Engineer: A histidine on a target loop stands out at this site, with tyrosine, arginine, leucine and isoleucine from a 76-residue minibinder gathered around it. The target is deoxyuridine 5'-triphosphate nucleotidohydrolase from Tubulinosematidae.

Target sequence: MVFKISKDCPTIKSIELVNGEYEIYANEDKTIEPDTQGKISTGIRMEFPNDYFAFINFKNDSVQTLAGVVDSDYRGELIVMLYNHSDKPFTFKRHEKCATITFHAIKHKMMVEKFE

Starting binder: GPRATLDRVERALAAGDDRAFDRAARELAAEVGRVYPRLGRLLEVRRRVQQPDLSPHRQRLAFFLDARNVMEILEQ

Modelled complex:
């Protein structure tokens, strides 16, 4: 599987492969207050094959990724949506890791066979 | 428990059984809410909110993946 990355401007920190995972970086300083959700700009856009979907996730004890599924026909900026379920503000600095992205094959034929 | 209910959500998703999915997802949000109110509320919002750029199946998949992350938080 091959995917293509584009950046909104030259100073955007692009996706990097780190320890077997693709990392995405914040393009802004952002603080998410307790019991609120926030959007983190990444400045990244992607293209990938239509038999895949992408999953944006951030493993953390204080914040939870929201709605991380991205279809292959989405051409907008990747936005990381996070909910802070903790009692303390959570802060990202520009160019700090704010998510990972993984790609998953769509297995429609296998689902049909399970029903039969 | 919440783990067993999450397994039912996953099986319903794989089977394409929308009624079973909706029932298990609602139950999971309630169960999680009893031990962690904010995360239960998150799951309740997520099970009801449409992502208009996703098909219904992908919307349910997105819920399942969010719920799996929540379960990992609870099991720490």
């Amino acid at each position: 599987m091959v995917f293509k990355i584009s950046k909104d401007c030259p100073t955007i920190k692009s996706i990097e492969l780190v320890n077997g995972e693709y990392e995405i970086y914040a393009n802004e300083d952002k603080t998410i207050e307790p019991d609120t959700q926030g959007k983190i700009s990444t400045g990244i856009r992607m293209e990938f094959p239509n038999d895949y979907f992408a999953f944006i996730n951030f493993k953390n004890d204080s914040v939870q990724t929201l709605a991380g599924v991205v279809d292959s026909d989405y051409r907008g900026e990747l936005i990381v949506m996070l909910y802070n379920h903790s009692d303390k503000p959570f802060t990202f600095k520009r160019h700090e890791k704010c998510a990972t992205i993984t790609f998953h094959a769509i297995k429609h034929k296998m689902m049909v066979e399970k029903f039969e | 428990g919440p783990r067993a209910t999450l397994d039912r959500v996953e099986r319903a998703l794989a089977a394409g059984d929308d009624r079973a999915f909706d029932r298990a997802a609602r139950e999971l949000a309630a169960e999680v809410g009893r031990v962690y109110p904010r995360l239960g509320r998150l799951l309740e919002v997520r099970r009801r909110v449409q992502q208009p750029d996703l098909s219904p199946h992908r919307q349910r998949l997105a819920f399942f993946l969010d719920a799996r992350n929540v379960m990992e938080i609870l099991e720490q």

Analyst: That histidine is the target's H85. Every structure and binding change here comes from a computational model, with nothing measured.

Engineer: What does R38->K + L65->F do to the binder?

Analyst: Predicted affinity falls. R38, on helix 3, forms salt bridges with target D35 and D87 and hydrogen bonds to the H85 and S86 backbone. The binder's L65, on helix 4, rests against target F55. The mutant has no reliable placement, and neither edit can be singled out.

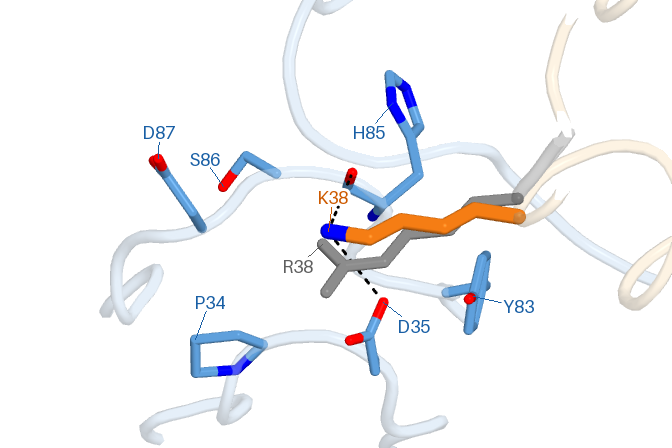
R38->K near target D35, H85 and D87, with the old side chain gray, the new one orange and target residues blue. These views use one predicted model apiece and draw its polar contacts as dashes; the description keeps to bonds found in a majority of the models.

Engineer: And H57->F + V70->Q, both on helix 4?

Analyst: The calculation strongly disfavors the pair. Originally H57 touches target M111, and V70 touches target Q64. The mutant's position is too uncertain for contacts to explain the loss.

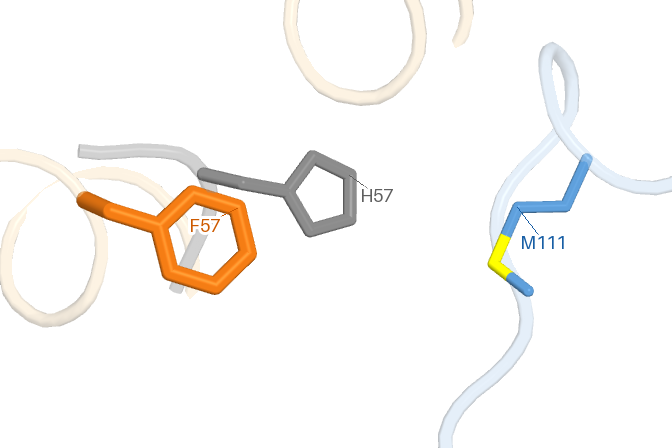
H57->F beside target M111.

Engineer: How about R46->F + V70->I?

Analyst: Predicted affinity is lower. R46, on helix 3, lies against target L66 and A67. The edits put an aromatic ring there and extra bulk beside target Q64, but the model gives no dependable complex to show which matters.

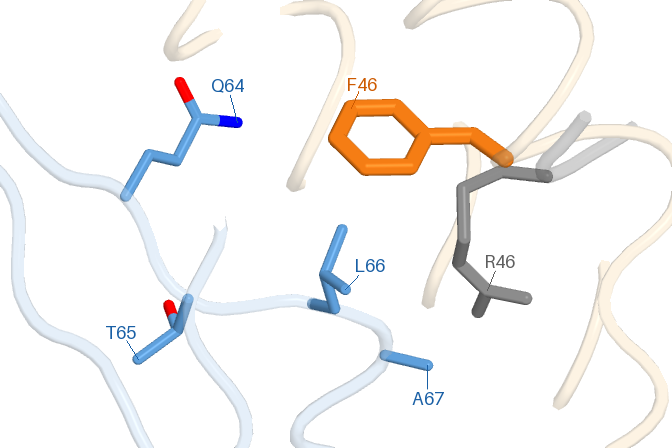
R46->F near target L66 and A67.

Engineer: What happens with P52->H, in the loop between helices 3 and 4?

Analyst: Predicted affinity rises, and this mutant becomes the working design. Proline makes no lasting contact, whereas histidine hydrogen bonds to the backbone of target V69 and I79 and nestles against target V70 and Y74. The gain plausibly comes from a ring that offers both packing surface and polar nitrogens.

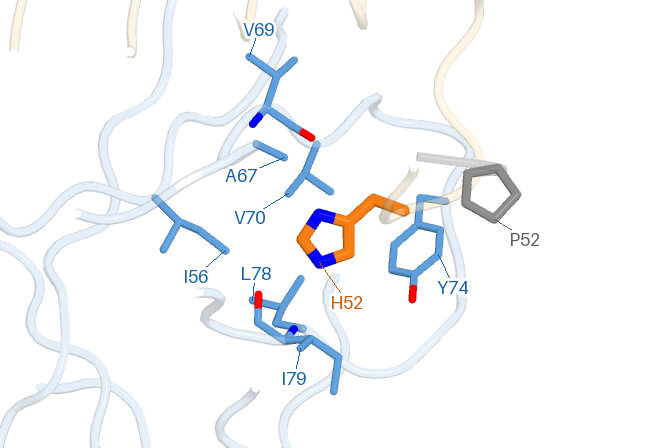
P52->H near target V69, V70, Y74 and I79, with the earlier binder overlaid on the mutant's pose.

Engineer: What about R38->Y + N69->H?

Analyst: The predicted effect is strongly negative. R38 fits against target D35 and the H85 loop, while N69, on helix 4, hydrogen bonds to target N57. Losing a positive charge near aspartates may contribute, though the mutant cannot be placed reliably.

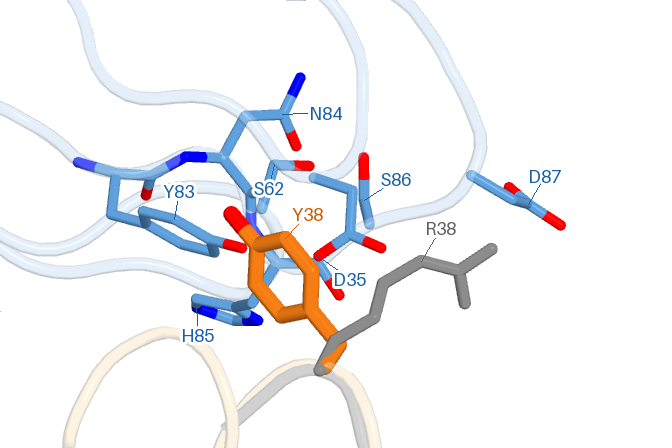
R38->Y near target D35, H85 and D87, overlaid on the earlier design's pose.

Engineer: And R58->Q alone, on helix 4?

Analyst: Predicted affinity falls sharply. R58 lies against target V69 and forms a salt bridge with target D71. No convincing complex emerges with glutamine, which is shorter and neutral, suggesting that arginine's reach and charge matter here.

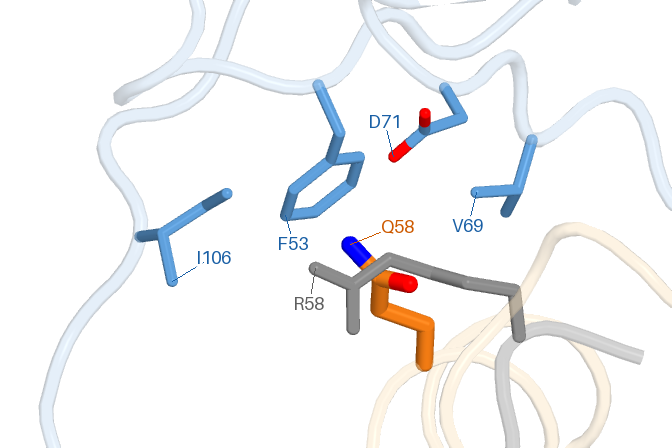
R58->Q near target F53, V69 and D71.

Engineer: How does L42->Q + V49->Q fare?

Analyst: It is predicted to be highly deleterious. L42, on helix 3, sits among target Q64, L66 and Y83, and the binder's loop residue V49 meets target M81. Polar amides probably suit this largely hydrophobic surface poorly, although the new contacts are unresolved.

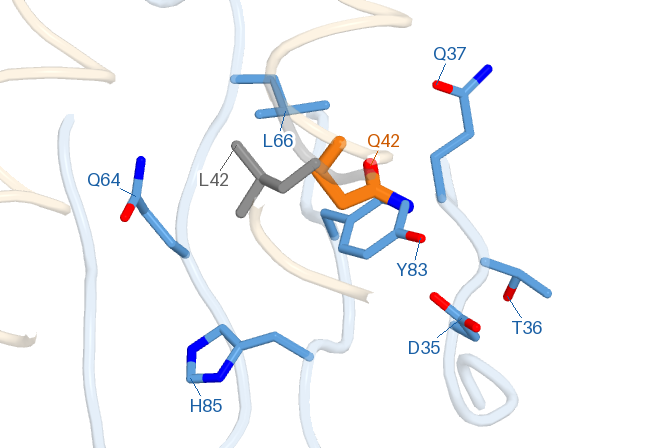
L42->Q near target Q64, L66 and Y83, superimposed on the earlier design's pose.

Engineer: What does V70->L do?

Analyst: Predicted affinity is much lower. The binder's V70 has a backbone hydrogen bond with target Q64, which leucine only grazes. Perhaps the longer side chain keeps helix 4 from approaching closely.

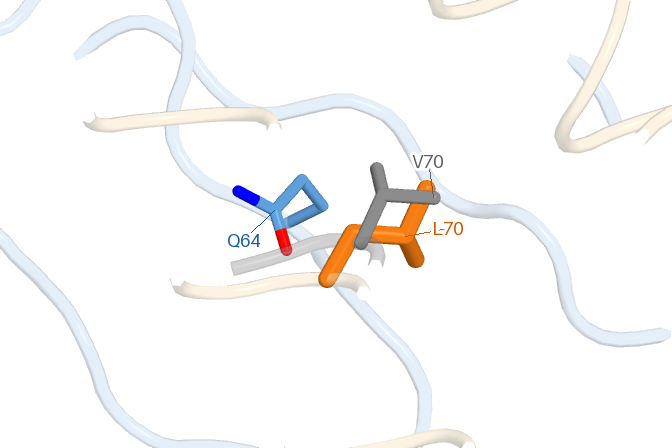
V70->L beside target Q64.

Engineer: And L42->K + L54->D?

Analyst: This mutant is heavily disfavored by the calculation. Charges replace both the leucine facing target L66 and Y83 and the loop leucine covering target V69. Burying them would likely be costly, but there is no trustworthy pose to confirm that.

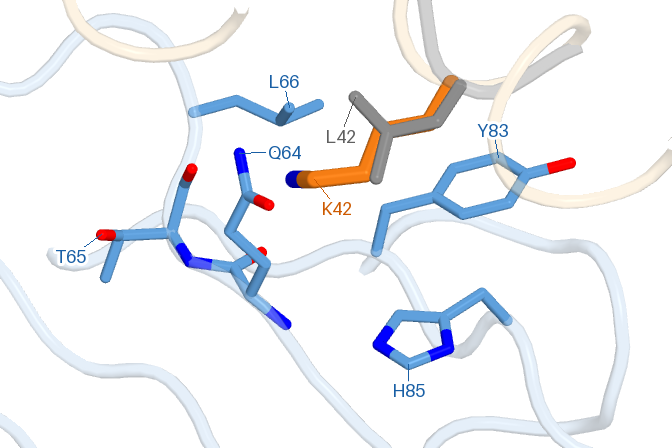
L42->K near target Q64, L66 and Y83, overlaid on the earlier design's pose.

Engineer: What about D53->F, in the binder's loop?

Analyst: The predicted effect is negative. Aspartate rests against target Y74, while phenylalanine gives that up and merely brushes target D71. The added ring apparently finds no useful packing.

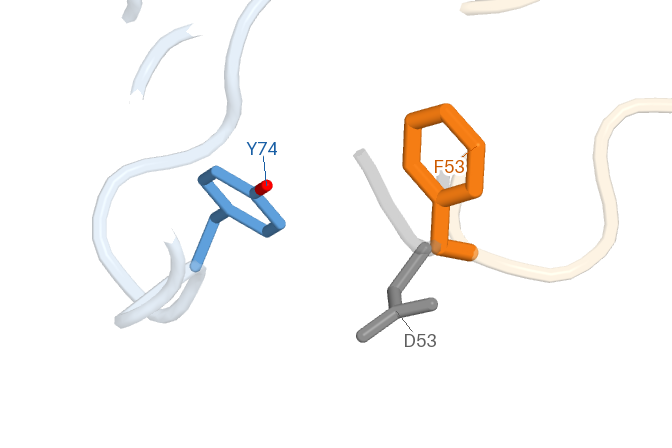
D53->F beside target Y74.

Engineer: How does R46->A + I73->T come out?

Analyst: Predicted affinity is much higher, and both edits join H52 in the working design. R46 leans on target L66 and A67, whereas alanine scarcely reaches L66. Position 73, on helix 4, makes only glancing contact before and after. In the binder's loop, Q51 gains contact with target V70, and H52 exchanges a hydrogen bond to the backbone of target I79 for one to that of D71. Smaller side chains may let the loop settle differently, but neither edit can take the credit alone.

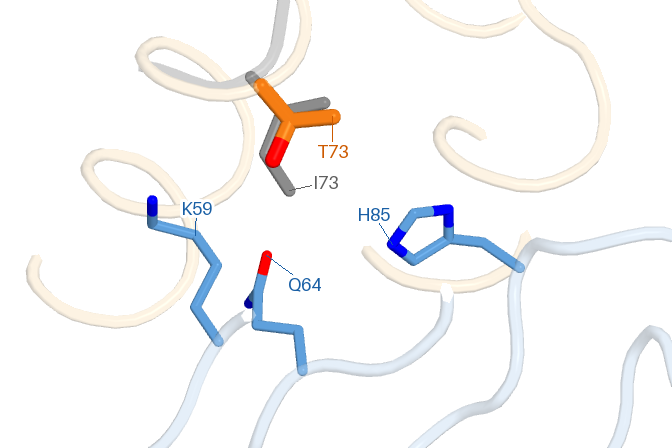
I73->T near target K59, Q64 and H85.

Engineer: And Q50->I + D66->M?

Analyst: Predicted affinity falls steeply. Loop position 50 has little target contact either way. D66, on helix 4, hydrogen bonds to the backbone of target A67. Methionine adds packing against target T65 but loses that bond, and binder Q51 loses its bonds to the target's A67 and I79 backbone. Disrupting this polar network is a plausible cause.

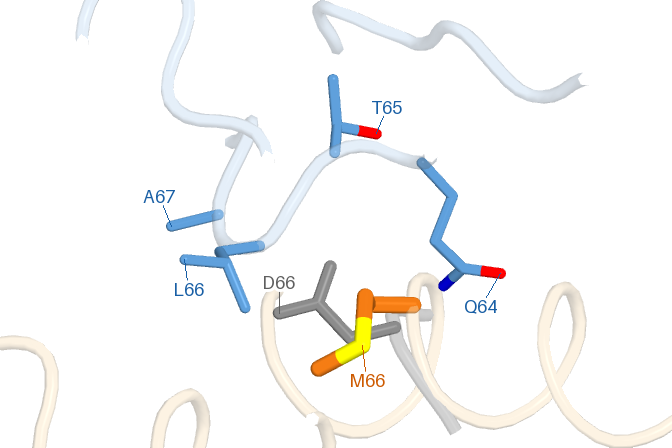
D66->M near target Q64, T65, L66 and A67.

Engineer: What happens with A14->P + V70->E?

Analyst: The pair is predicted to be very deleterious. Position 14, on helix 1, stays off the interface. Glutamate loses the backbone hydrogen bond with target Q64, the binder shifts, and its Y36 and R38 lose contacts with target H85. Either the longer, charged side chain or a proline distorting helix 1 could be responsible.

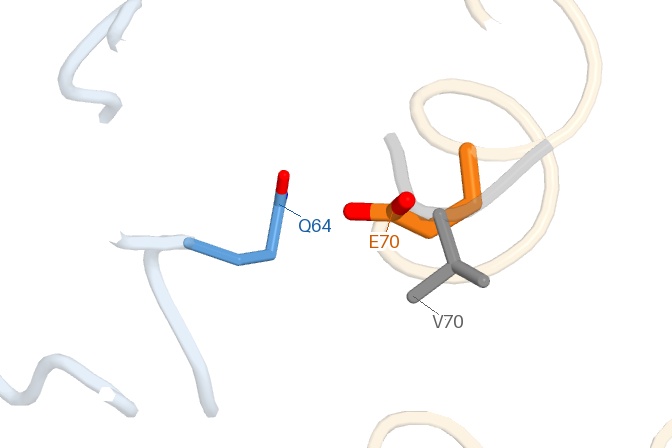
V70->E beside target Q64.

Engineer: What about A14->G alone?

Analyst: It is predicted to be neutral, so the working design keeps alanine. Neither residue has a stable target contact, which probably explains the indifference.

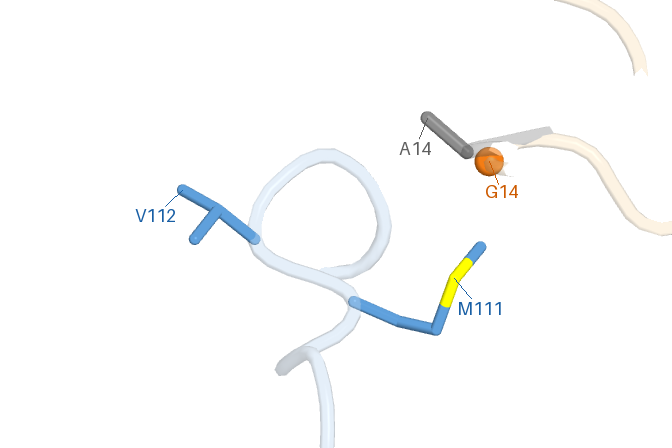
A14->G with target M111 and V112.

Engineer: And A46->L + N69->Q?

Analyst: The calculation strongly disfavors it. Leucine restores packing against target L66. Glutamine keeps the hydrogen bond to target N57 but loses asparagine's contacts with target K59 and Q64. Binder H52 also loses its bond to the backbone of target D71. Extra bulk at either position may disturb the fit.

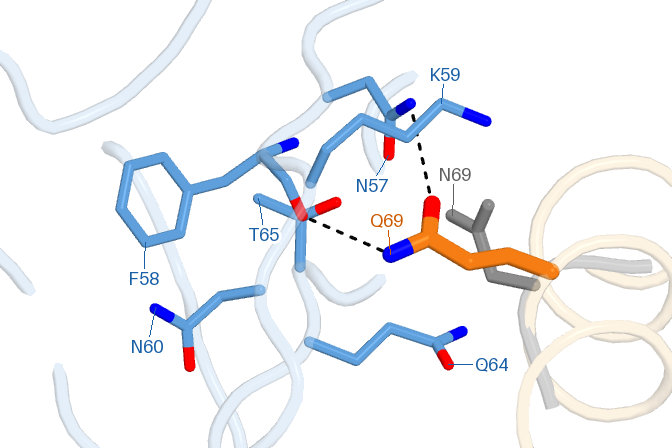
N69->Q near target N57, K59 and Q64.

Engineer: How does A14->Y + L65->Q fare?

Analyst: Predicted affinity is about unchanged, and neither edit is kept. Tyrosine makes no persistent contact, and glutamine lies against target F55 as leucine does. That contact seems to tolerate a polar side chain of similar size.

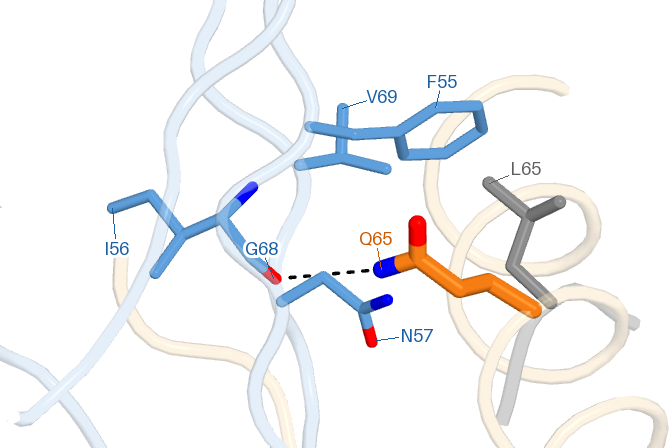
L65->Q near target F55 and N57.

Engineer: What does V70->Y do?

Analyst: Predicted affinity is far lower, and the mutant has no well-defined placement. Valine allows a backbone hydrogen bond with target Q64, and tyrosine, like leucine, may be too large for that close approach.

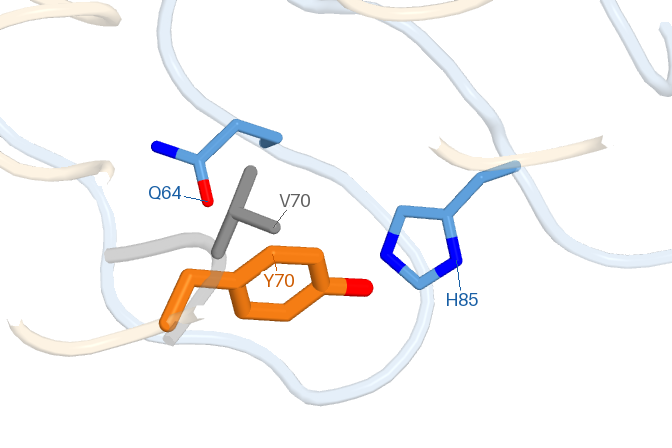
V70->Y near target Q64 and H85.

Engineer: And R41->V, on helix 3?

Analyst: The predicted effect is large and negative. Arginine forms a salt bridge with target D35, while valine holds no contact, and binder Y36 loses its hydrogen bonds to target H85. The long, charged side chain may help anchor this region.

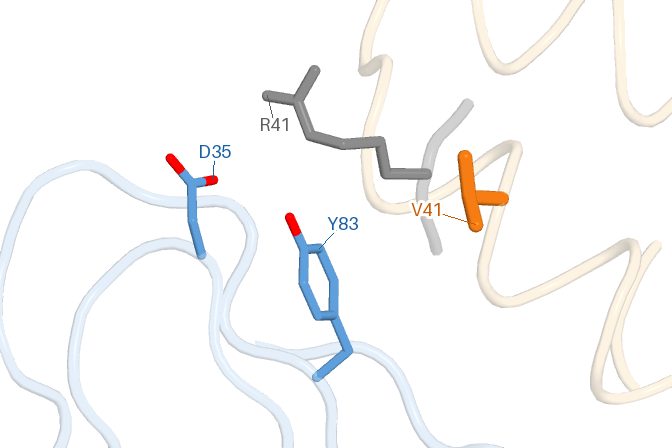
R41->V near target D35 and Y83.

Engineer: What about R38->E?

Analyst: Predicted affinity falls a long way. Arginine contacts target D35 and D87 and hydrogen bonds to the target's H85 and S86 backbone, whereas glutamate only skims H85. Repulsion from the aspartates is likely. The lysine and tyrosine mutants hint that arginine's shape and hydrogen bonding matter too, though each carries a second edit.

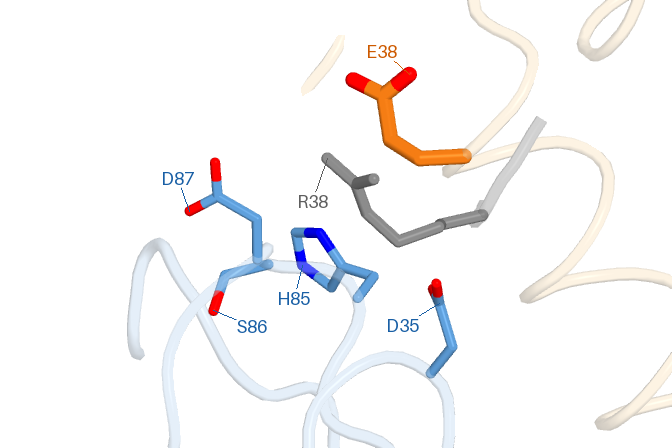
R38->E near target D35, H85, S86 and D87.

Engineer: Which design is best overall?

Analyst: The one carrying R46->A + P52->H + I73->T, with a confidently modelled interface and much higher predicted affinity than the start.

Its sequence: GPRATLDRVERALAAGDDRAFDRAARELAAEVGRVYPRLGRLLEVARRVQQHDLSPHRQRLAFFLDARNVMETLEQ

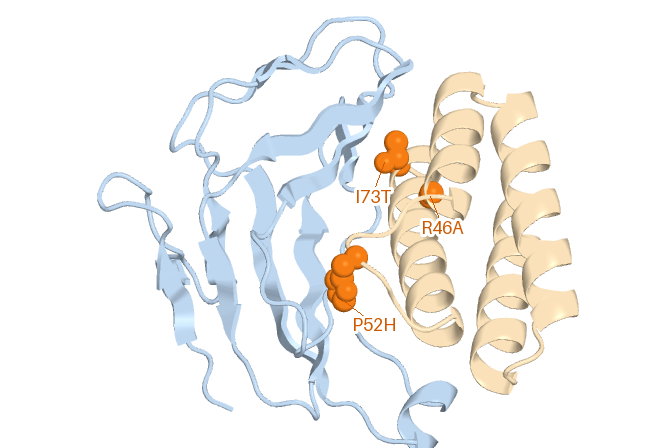
The whole final complex, with the target pale blue, the binder pale orange and the side chains from R46->A + P52->H + I73->T as orange spheres.

Engineer: So what does this target want from a binder?

Analyst: The predictions favor arginines at binder positions 38, 41 and 58, facing the target's D35, D87 and D71, and histidine at binder position 52 to reach the target's backbone. They favor alanine at 46 and threonine at 73 as a pair, and a compact valine at 70. Evidence from combined edits also supports keeping the binder's L42, V49 and L54 hydrophobic and its D66 and N69 short and polar, while positions 14 and 65 allow some variation.

The edits to avoid, by these predictions, are those that remove the three arginines, enlarge binder position 70 or put phenylalanine at 53, and probably those that push polar or charged groups against the target's hydrophobic surface around L66, V69, M81 and Y83.